# Designing a minibinder for a tRNA methyltransferase

The target is tRNA (guanosine(18)-2'-O)-methyltransferase from Campylobacterota.

Target sequence: MKEERRVRSSQERIDRIDQILCCKQPTLKVMLDDVHSSQNLSAILRTCDAVGVQHLYYTTSDNRDLRIHKTITQGAHRWVERTRISTEEQRVFLQKKQKEGYQVVVTHLEERAVPFREVDYTKPTIIVMGNEKDGVSSETVELADTVIIIPMQGMVQSLNVSVAAALILYEAERQLAEAGKYDTPQLSKEEREKIKSGWLYRDNIARRSKGKIPLR

Starting binder sequence: SEEEKKRIVKRLKRIMKNIDDLISLTSDAKIKVRKAIEILEDSPDGDSPEVKKIIEDLELLLDELQVIIDLFDDAYENAEKLAKEVKKL

This is the structural model for those sequences.
Amino acid sequence: MKEERRVRSSQERIDRIDQILCCKQPTLKVMLDDVHSSQNLSAILRTCDAVGVQHLYYTTSDNRDLRIHKTITQGAHRWVERTRISTEEQRVFLQKKQKEGYQVVVTHLEERAVPFREVDYTKPTIIVMGNEKDGVSSETVELADTVIIIPMQGMVQSLNVSVAAALILYEAERQLAEAGKYDTPQLSKEEREKIKSGWLYRDNIARRSKGKIPLR
Amino acid sequence: SEEEKKRIVKRLKRIMKNIDDLISLTSDAKIKVRKAIEILEDSPDGDSPEVKKIIEDLELLLDELQVIIDLFDDAYENAEKLAKEVKKL
């Protein structure tokens, strides 16, 4: 039987991959501190793809992985590298990013927090967001170079974490766009070719496997 | 019979739980591979052609492990769909 859907031609897909690699922003990274919700992980992956974040890092309190919801990601999980970090190694990981020149920006409600739009996201940045129940761990807040809030004008004190991520990432996108960072590739040609090769490998296997399980 | 449907759904849910366990184990393997890459990159020999080739092969292994996770995700979704269809019989 013929499939109801044809895959895109390999050349059209290759050209699109080349286009999005030219828009990747390697200096903008995201980490989720103790993510509990596959839905939130999936939604934030989608926003990461939209603004050109290459790396989404996360920890889980039980050191188990979370399944993604592909109906939410709409394929974004193929174009963003999601990386689970061992919970016990989170501090060391963030300190290494600081040594590499990244500012650690943490969302947290406290007196020293600044409005999220006041941070310079054109500098290397890793944005750390917490889960809705517990927020970001106190150890990570203490490590932060900057603590941010989204100013609230109504009765609620917080937003869903995926909504908060979208607001913060699109402020970073606004600043990066104004700085011309989407006008020229920020990844080297060598880096883009390496990423492309891995993406095509995984994408080809995923497309071949779709719709193959019989319902009998 | 309704009893047979309940048994099939229970088995499908057990399969889904086993798939979640497999995803977590594969994710742990990816962590170990990344640590091996970091050790090699930080070594005095990290720029040698031999070490760079090993790093490239380890990076390919990461891609392979991610494909395995993605296939497990697909299997989970298919088992979930089958459980819903059986309930409607």
């Amino acid at each position: 039987m013929k499939e109801e859907r044809r895959v895109r031609s390999s050349q059209e897909r290759i050209d699109r991959i080349d286009q999005i690699l030219c828009c990747k922003q390697p200096t903008l990274k995201v980490m989720l501190d103790d993510v509990h919700s596959s839905q939130n992980l999936s939604a934030i992956l989608r926003t990461c793809d939209a603004v050109g974040v290459q790396h989404l890092y996360y920890t889980t309190s039980d050191n188990r992985d979370l399944r993604i919801h592909k109906t939410i990601t709409q394929g974004a999980h193929r174009w963003v590298e999601r990386t689970r970090i061992s919970t016990e190694e989170q501090r060391v990981f963030l300190q290494k990013k600081q040594k590499e020149g990244y500012q650690v920006v943490v969302t947290h409600l406290e007196e020293r927090a600044v409005p999220f739009r006041e941070v310079d996201y054109t500098k290397p940045t890793i944005i750390v967001m917490g889960n809705e129940k517990d927020g970001v761990s106190s150890e990570t807040v203490e490590l932060a170079d900057t603590v941010i809030i989204i100013p609230m004008q109504g009765m609620v004190q917080s937003l869903n974490v995926s909504v908060a991520a979208a607001l913060i990432l699109y402020e970073a996108e606004r600043q990066l766009a104004e700085a011309g960072k989407y006008d020229t590739p920020q990844l080297s040609k060598e880096e883009r070719e390496k990423i492309k090769s891995g993406w095509l490998y995984r994408d080809n296997i995923a497309r071949r496997s779709k719709g193959k399980i019989p319902l009998r | 019979s309704e009893e047979e449907k309940k048994r099939i759904v229970k088995r499908l849910k057990r399969i889904m739980k086993n798939i979640d366990d497999l995803i977590s184990l594969t994710s742990d393997a990816k962590i170990k591979v990344r640590k091996a890459i970091e050790i090699l990159e930080d070594s005095p020999d990290g720029d040698s052609p031999e070490v760079k080739k090993i790093i490239e092969d380890l990076e390919l292994l990461l891609d392979e492990l991610q494909v395995i996770i993605d296939l497990f995700d697909d299997a989970y979704e298919n088992a979930e769909k089958l459980a819903k269809e059986v309930k409607k019989l």

All structures and outcomes here come from computation, and none has been measured in an experiment.

## The edges of the interface

In the binder's first helix, Glu38 only grazes target Lys96, while in the second, Glu59 forms a salt bridge with target Lys194. Do the substitutions E38R and E59D together make binding tighter or looser? Neither: predicted binding stays about the same. Asp59 keeps the bridge, and Arg38 puts a positive charge near Lys96, while binder Asp74 picks up a bridge to target Lys210. The parent sequence, the best design so far, stays unchanged.

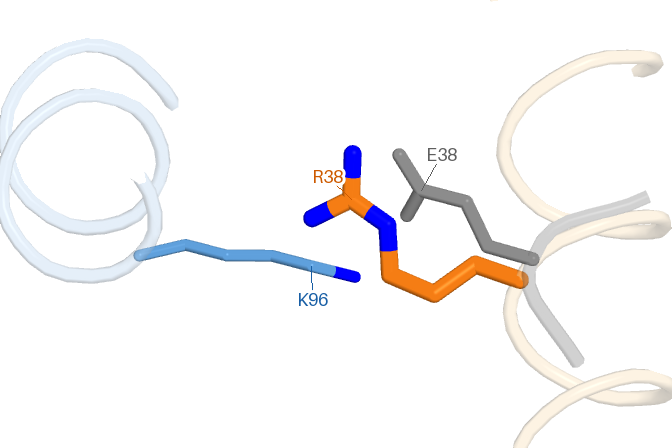
E38R beside target Lys96, with the old side chain in gray, the new one in orange and the target in blue. Only one of the repeated predictions is pictured each time, with dashes for its possible hydrogen bonds; the text goes by what most predictions agree on, which may be fewer bonds.

Binder Asp57, in the second helix, has no lasting contact with the target. How does D57N change affinity? It probably leaves it unchanged. Asn57 makes no lasting contact either, so the lost charge seems to matter little, and the parent sequence stands.

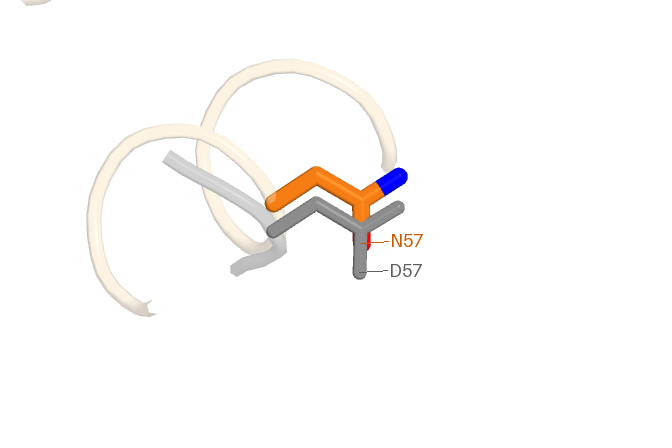
D57N, with no target residue near enough to be drawn.

## The strand around target Arg84

Ile31, in the binder's first helix, rests against target Arg84. Is I31H a gain-of-binding variant? No, it is predicted to lose binding and is dropped. The complex can no longer be modelled reliably, so the contacts of His31 are unknown. A polar ring may suit the hydrocarbon stretch of the arginine less well than isoleucine does.

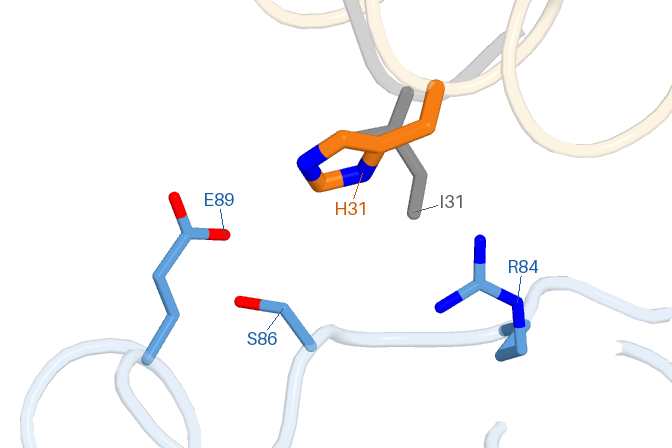
I31H with target Arg84, Ser86 and Glu89.

A turn earlier, binder Ser27 hydrogen-bonds to target Asp65 and Arg84, and in the second helix Leu82 leans on target Leu215. Do S27F and L82V leave binding intact? No, predicted binding is severely impaired, and both are discarded. No dependable binding arrangement emerges. Phenylalanine is bulky and lacks serine's hydroxyl, which makes it a plausible cause, but this round cannot separate the substitutions.

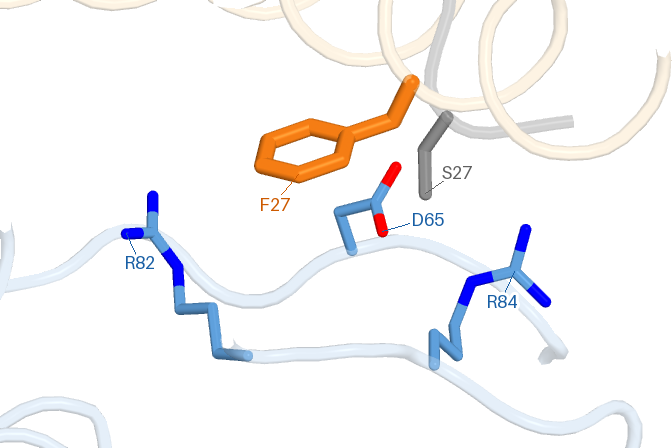
S27F with target Asp65, Arg82 and Arg84.

## Along the binder's second helix

Binder Glu77 lies against target Lys70, and Glu85 just brushes target Leu215. Do E77M and E85Q make the association less stable? No, its computed stability is about the same. Neither new side chain holds a contact, and binder Val67 slips off target Tyr201. The two acids appear dispensable, but without a gain the parent sequence keeps them.

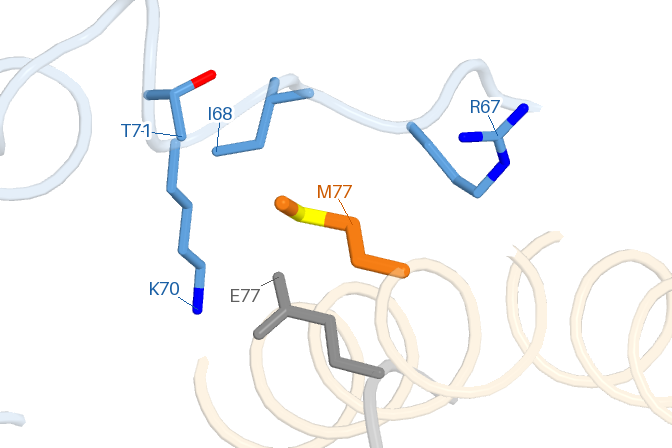
E77M with target Arg67, Ile68, Lys70 and Thr71.

Binder Leu71 hardly reaches target Ser209, whereas Tyr76 sits against target Arg67. Do L71R and Y76F give a better binder or a worse one? The prediction is an equivalent one, so neither is adopted. Arg71 hydrogen-bonds to Ser209, but binder Asp70 loses a backbone hydrogen bond with target Lys70. Phe76 still meets Arg67, suggesting that the ring matters more than the hydroxyl.

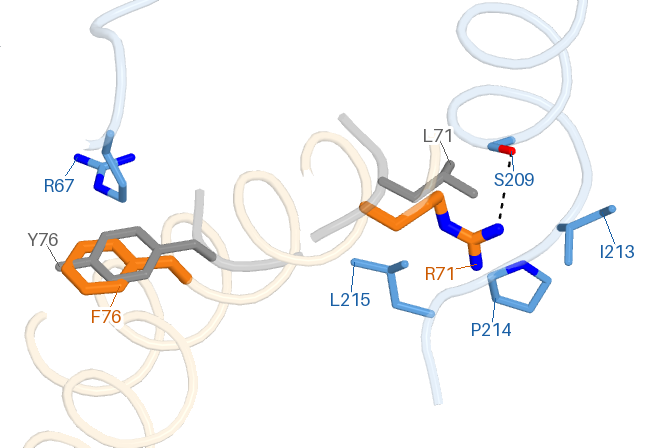
L71R and Y76F with target Arg67, Ser209, Ile213, Pro214 and Leu215.

Binder Leu82 makes a hydrophobic contact with target Leu215. Is binding tighter or looser with L82P? It is modelled as about the same, and the parent sequence remains. Pro82 gives up the contact, and proline usually disturbs a helix, so this position seems to contribute little. That strengthens the suspicion that S27F caused the earlier loss, although L82V is never tested alone.

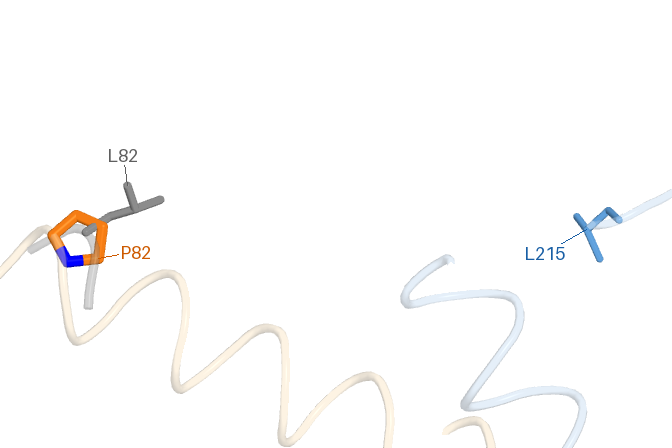
L82P beside target Leu215.

Binder Asp63 touches target Tyr201 and forms a salt bridge with target Arg202. What does D63E do to affinity? It probably leaves it where it is. The longer acid keeps the bridge and lies against target Gly198, while binder Asp70 again loses its backbone bond with Lys70. Either acid seems to fit, and Asp63 stays.

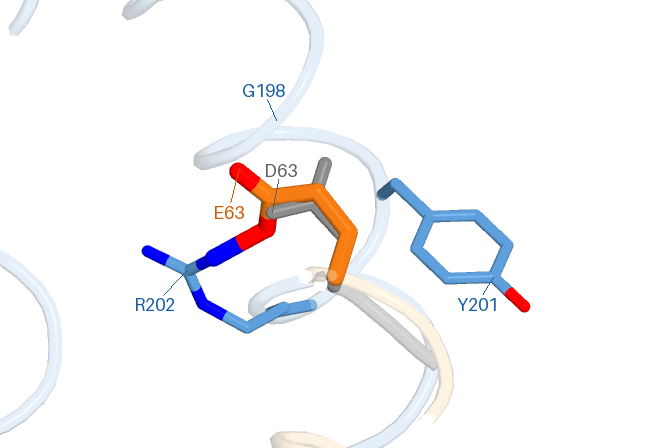
D63E with target Gly198, Tyr201 and Arg202.

Does D63S, which removes that acid from beside target Tyr201 and Arg202, gain binding? No, the predicted effect is neutral, and it is not kept. Ser63 only skims both residues, and binder Asp42 forms a bridge to target Lys96. The new bridge may compensate, or the old one may simply be worth little.

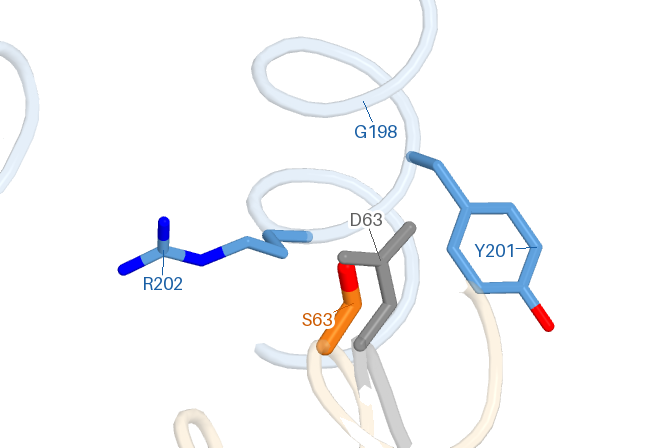
D63S with target Gly198, Tyr201 and Arg202.

Binder Glu4, early in the first helix, has no regular target partner, while Glu77 touches target Lys70. Does binding survive E4M and E77D? Yes, it is essentially untouched in the prediction. Met4 finds no partner, and Asp77 switches to a salt bridge with target Arg67. Position 77 again looks tolerant, and the parent sequence continues as before.

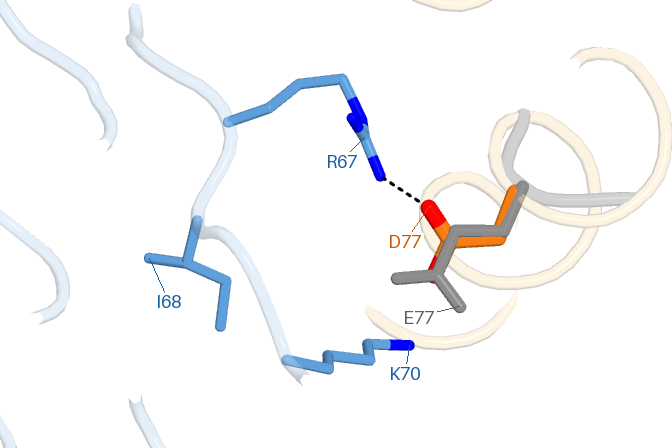
E77D with target Arg67, Ile68 and Lys70.

## The first helix and the target loop around Asp65

Binder Asp20 makes only glancing contact with target Arg64 and Arg67, and Asp28 forms a salt bridge with target Arg84. Do D20L and D28N destabilize the association? No, it is predicted to become more stable, and both substitutions enter the parent sequence. Leu20 settles against Arg67, and Asn28 holds Arg84 with a hydrogen bond.

The second helix adjusts too. Binder Leu60 meets target Tyr201, Glu64 hydrogen-bonds to it, and Val67 leaves it for target Ala206, while binder Asp73 loses a bridge to target Arg82. The gain may reflect better overall seating, but neither substitution can be credited alone.

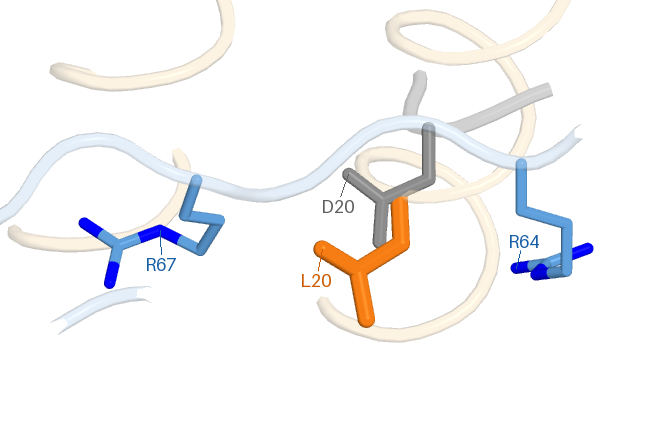
D20L with target Arg64 and Arg67.

Binder Ser27 still hydrogen-bonds to target Asp65 and Arg84. Does S27P make a better, worse or equivalent binder? A much worse one is predicted, and Ser27 stays. The model cannot place the binder with confidence. Proline may distort the helix, and like phenylalanine it has no hydroxyl, so both results point to a need for serine's small polar side chain.

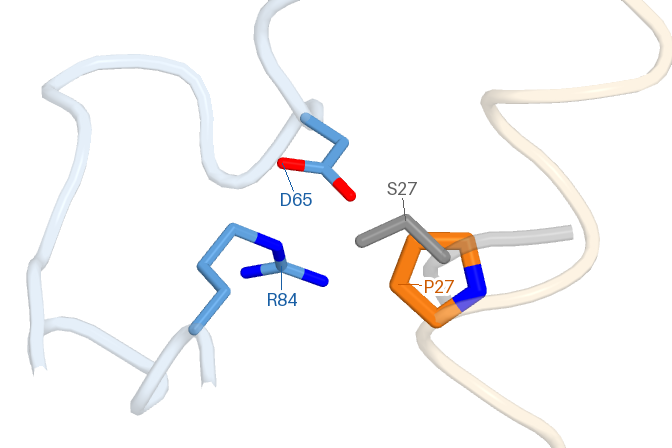
S27P with target Asp65 and Arg84.

Binder Ser24 nestles against target Arg64 and hydrogen-bonds to the backbone of target Asp65. Does S24T tighten or loosen binding? It tightens predicted binding and joins the parent sequence. Thr24 preserves both interactions, and binder Ile23 comes to rest on Asp65. The added methyl group probably improves the fit while leaving the hydroxyl available.

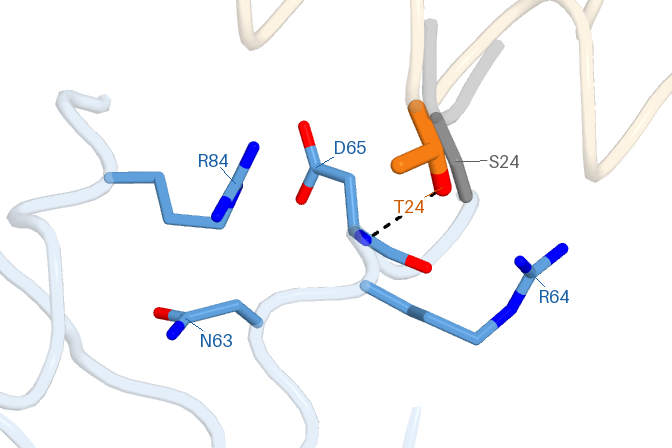
S24T with target Asn63, Arg64, Asp65 and Arg84.

## Across both binder helices

Binder Asp21 forms a salt bridge with target Arg64, and binder Glu64 lies against target Tyr201 and hydrogen-bonds to it. How do D21M and E64V affect affinity? They probably lower it, and neither is kept. Met21 has no stable contact, Val64 touches Tyr201 without the hydrogen bond, and binder Val67 loses target Ala206. Either missing polar interaction could be responsible.

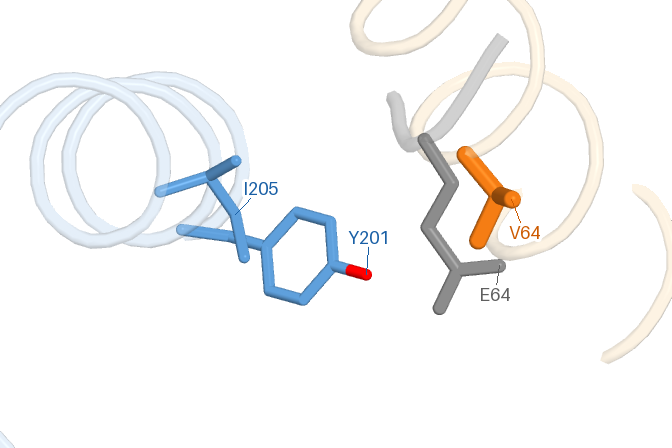
E64V with target Tyr201 and Ile205.

Binder Ile23 rests on target Asp65. In the current parent sequence, Asp73 touches target Arg67, hydrogen-bonds to the backbone of target Ile68 and again bridges to target Arg82. Do I23R and D73V add binding? No, the predicted loss is large, and both are rejected. No trustworthy complex is obtained. Valine cannot make the aspartate's polar bonds, and Arg23 may be repelled by the target's nearby arginines, but their shares are unknown.

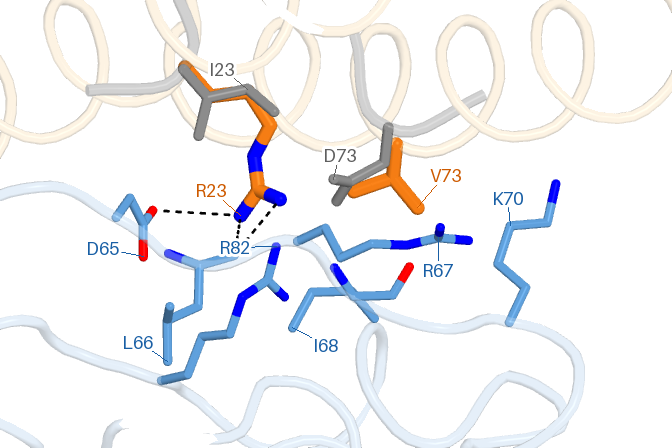
D73V and I23R with target Asp65, Leu66, Arg67, Ile68, Lys70 and Arg82.

The ring of binder Tyr76 lies against target Arg67. Does Y76D preserve binding? No, it impairs modelled binding, so Tyr76 stays. Asp76 forms a salt bridge with Arg67, and some contacts appear elsewhere, but binder Leu60 leaves target Tyr201, Glu64 loses its hydrogen bond there, and Asp63 fits less closely against target Arg202. Since phenylalanine is tolerated, a broad aromatic face seems to serve better than an opposite charge.

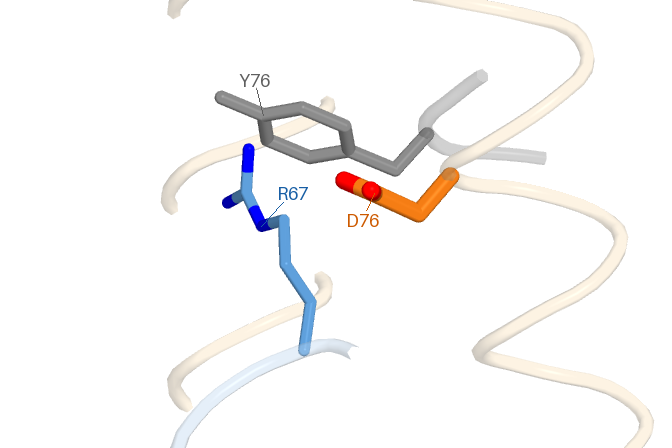
Y76D beside target Arg67.

Binder Thr24 touches target Arg64 and bonds to the backbone of target Asp65. Does T24Y make the association less stable? Yes, far less stable by prediction, and Thr24 is retained. The binder's placement becomes uncertain. Tyrosine also has a hydroxyl, but carries it beyond a large ring, probably too much for a space that suits serine and threonine.

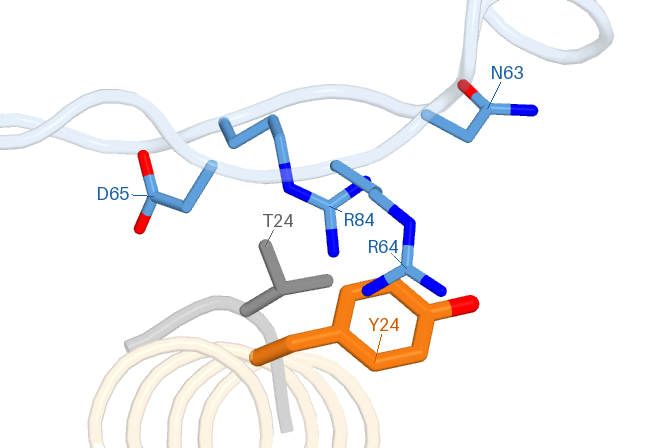
T24Y with target Asn63, Arg64, Asp65 and Arg84.

Binder Asp73 engages target Arg67, Ile68 and Arg82. Is the binder better, worse or equivalent with D73E? It is predicted to be worse, and Asp73 stays. Glu73 keeps all these partners, and binder Glu80 gains a bridge to Arg67, so local contacts do not explain the loss. Farther along, the hold on target Tyr201, Arg202 and Ala206 loosens, suggesting that the longer side chain nudges the helix out of position.

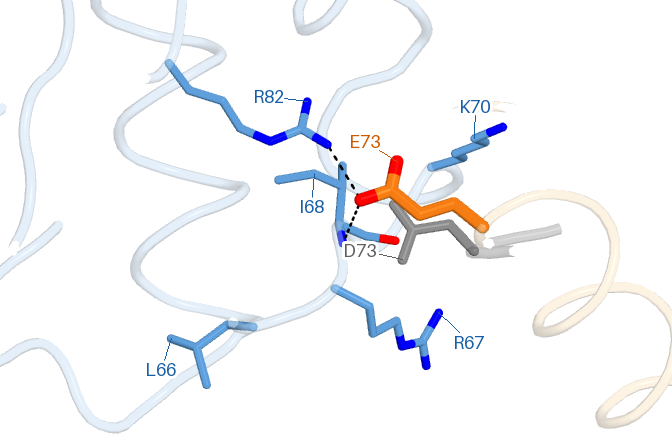
D73E with target Leu66, Arg67, Ile68, Lys70 and Arg82.

## What the target wants

The best design carries D20L, S24T and D28N. Its interface is modelled with confidence, and its predicted binding is far better than that of the starting design.

Final binder sequence: SEEEKKRIVKRLKRIMKNILDLITLTSNAKIKVRKAIEILEDSPDGDSPEVKKIIEDLELLLDELQVIIDLFDDAYENAEKLAKEVKKL

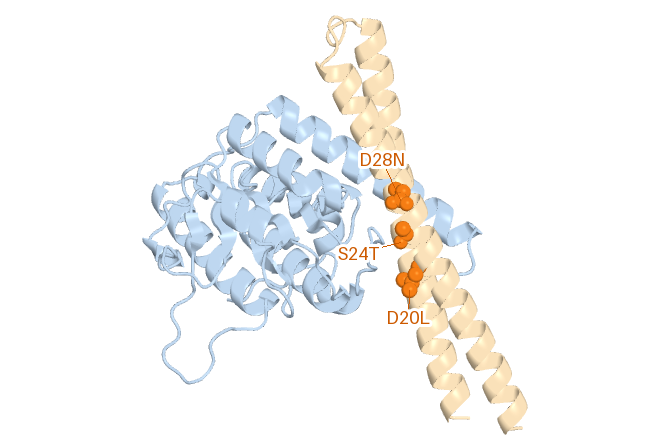
The final complex, with the target in pale blue, the binder in pale orange and the side chains that differ from the start as orange spheres.

In the binder's first helix, the predictions favor small hydroxyl side chains facing target Arg64, Asp65 and Arg84: threonine at 24 and serine at 27. They also favor hydrophobic Ile31 against Arg84, and Leu20 with Asn28 as a pair.

In the second helix, they favor the short acid Asp73 beside target Ile68 and Arg82, and an aromatic ring at 76 against target Arg67. Binder Leu60, Glu64 and Val67 cover the target helix from Tyr201 to Ala206, and several weaker designs lose part of that grip. Binder Asp21, Ile23 and Glu64 look worth keeping, though each is changed only alongside another residue. Binder positions 57, 63, 77 and 82 appear permissive.

The predictions argue against bulk at 24, proline and probably bulk at 27, histidine at 31, a longer acid at 73 and an acid in place of the ring at 76. Although this target surface is rich in arginine and lysine, extra salt bridges do not reliably improve predicted binding. Side chains that fit closely and keep both helices seated appear to matter more.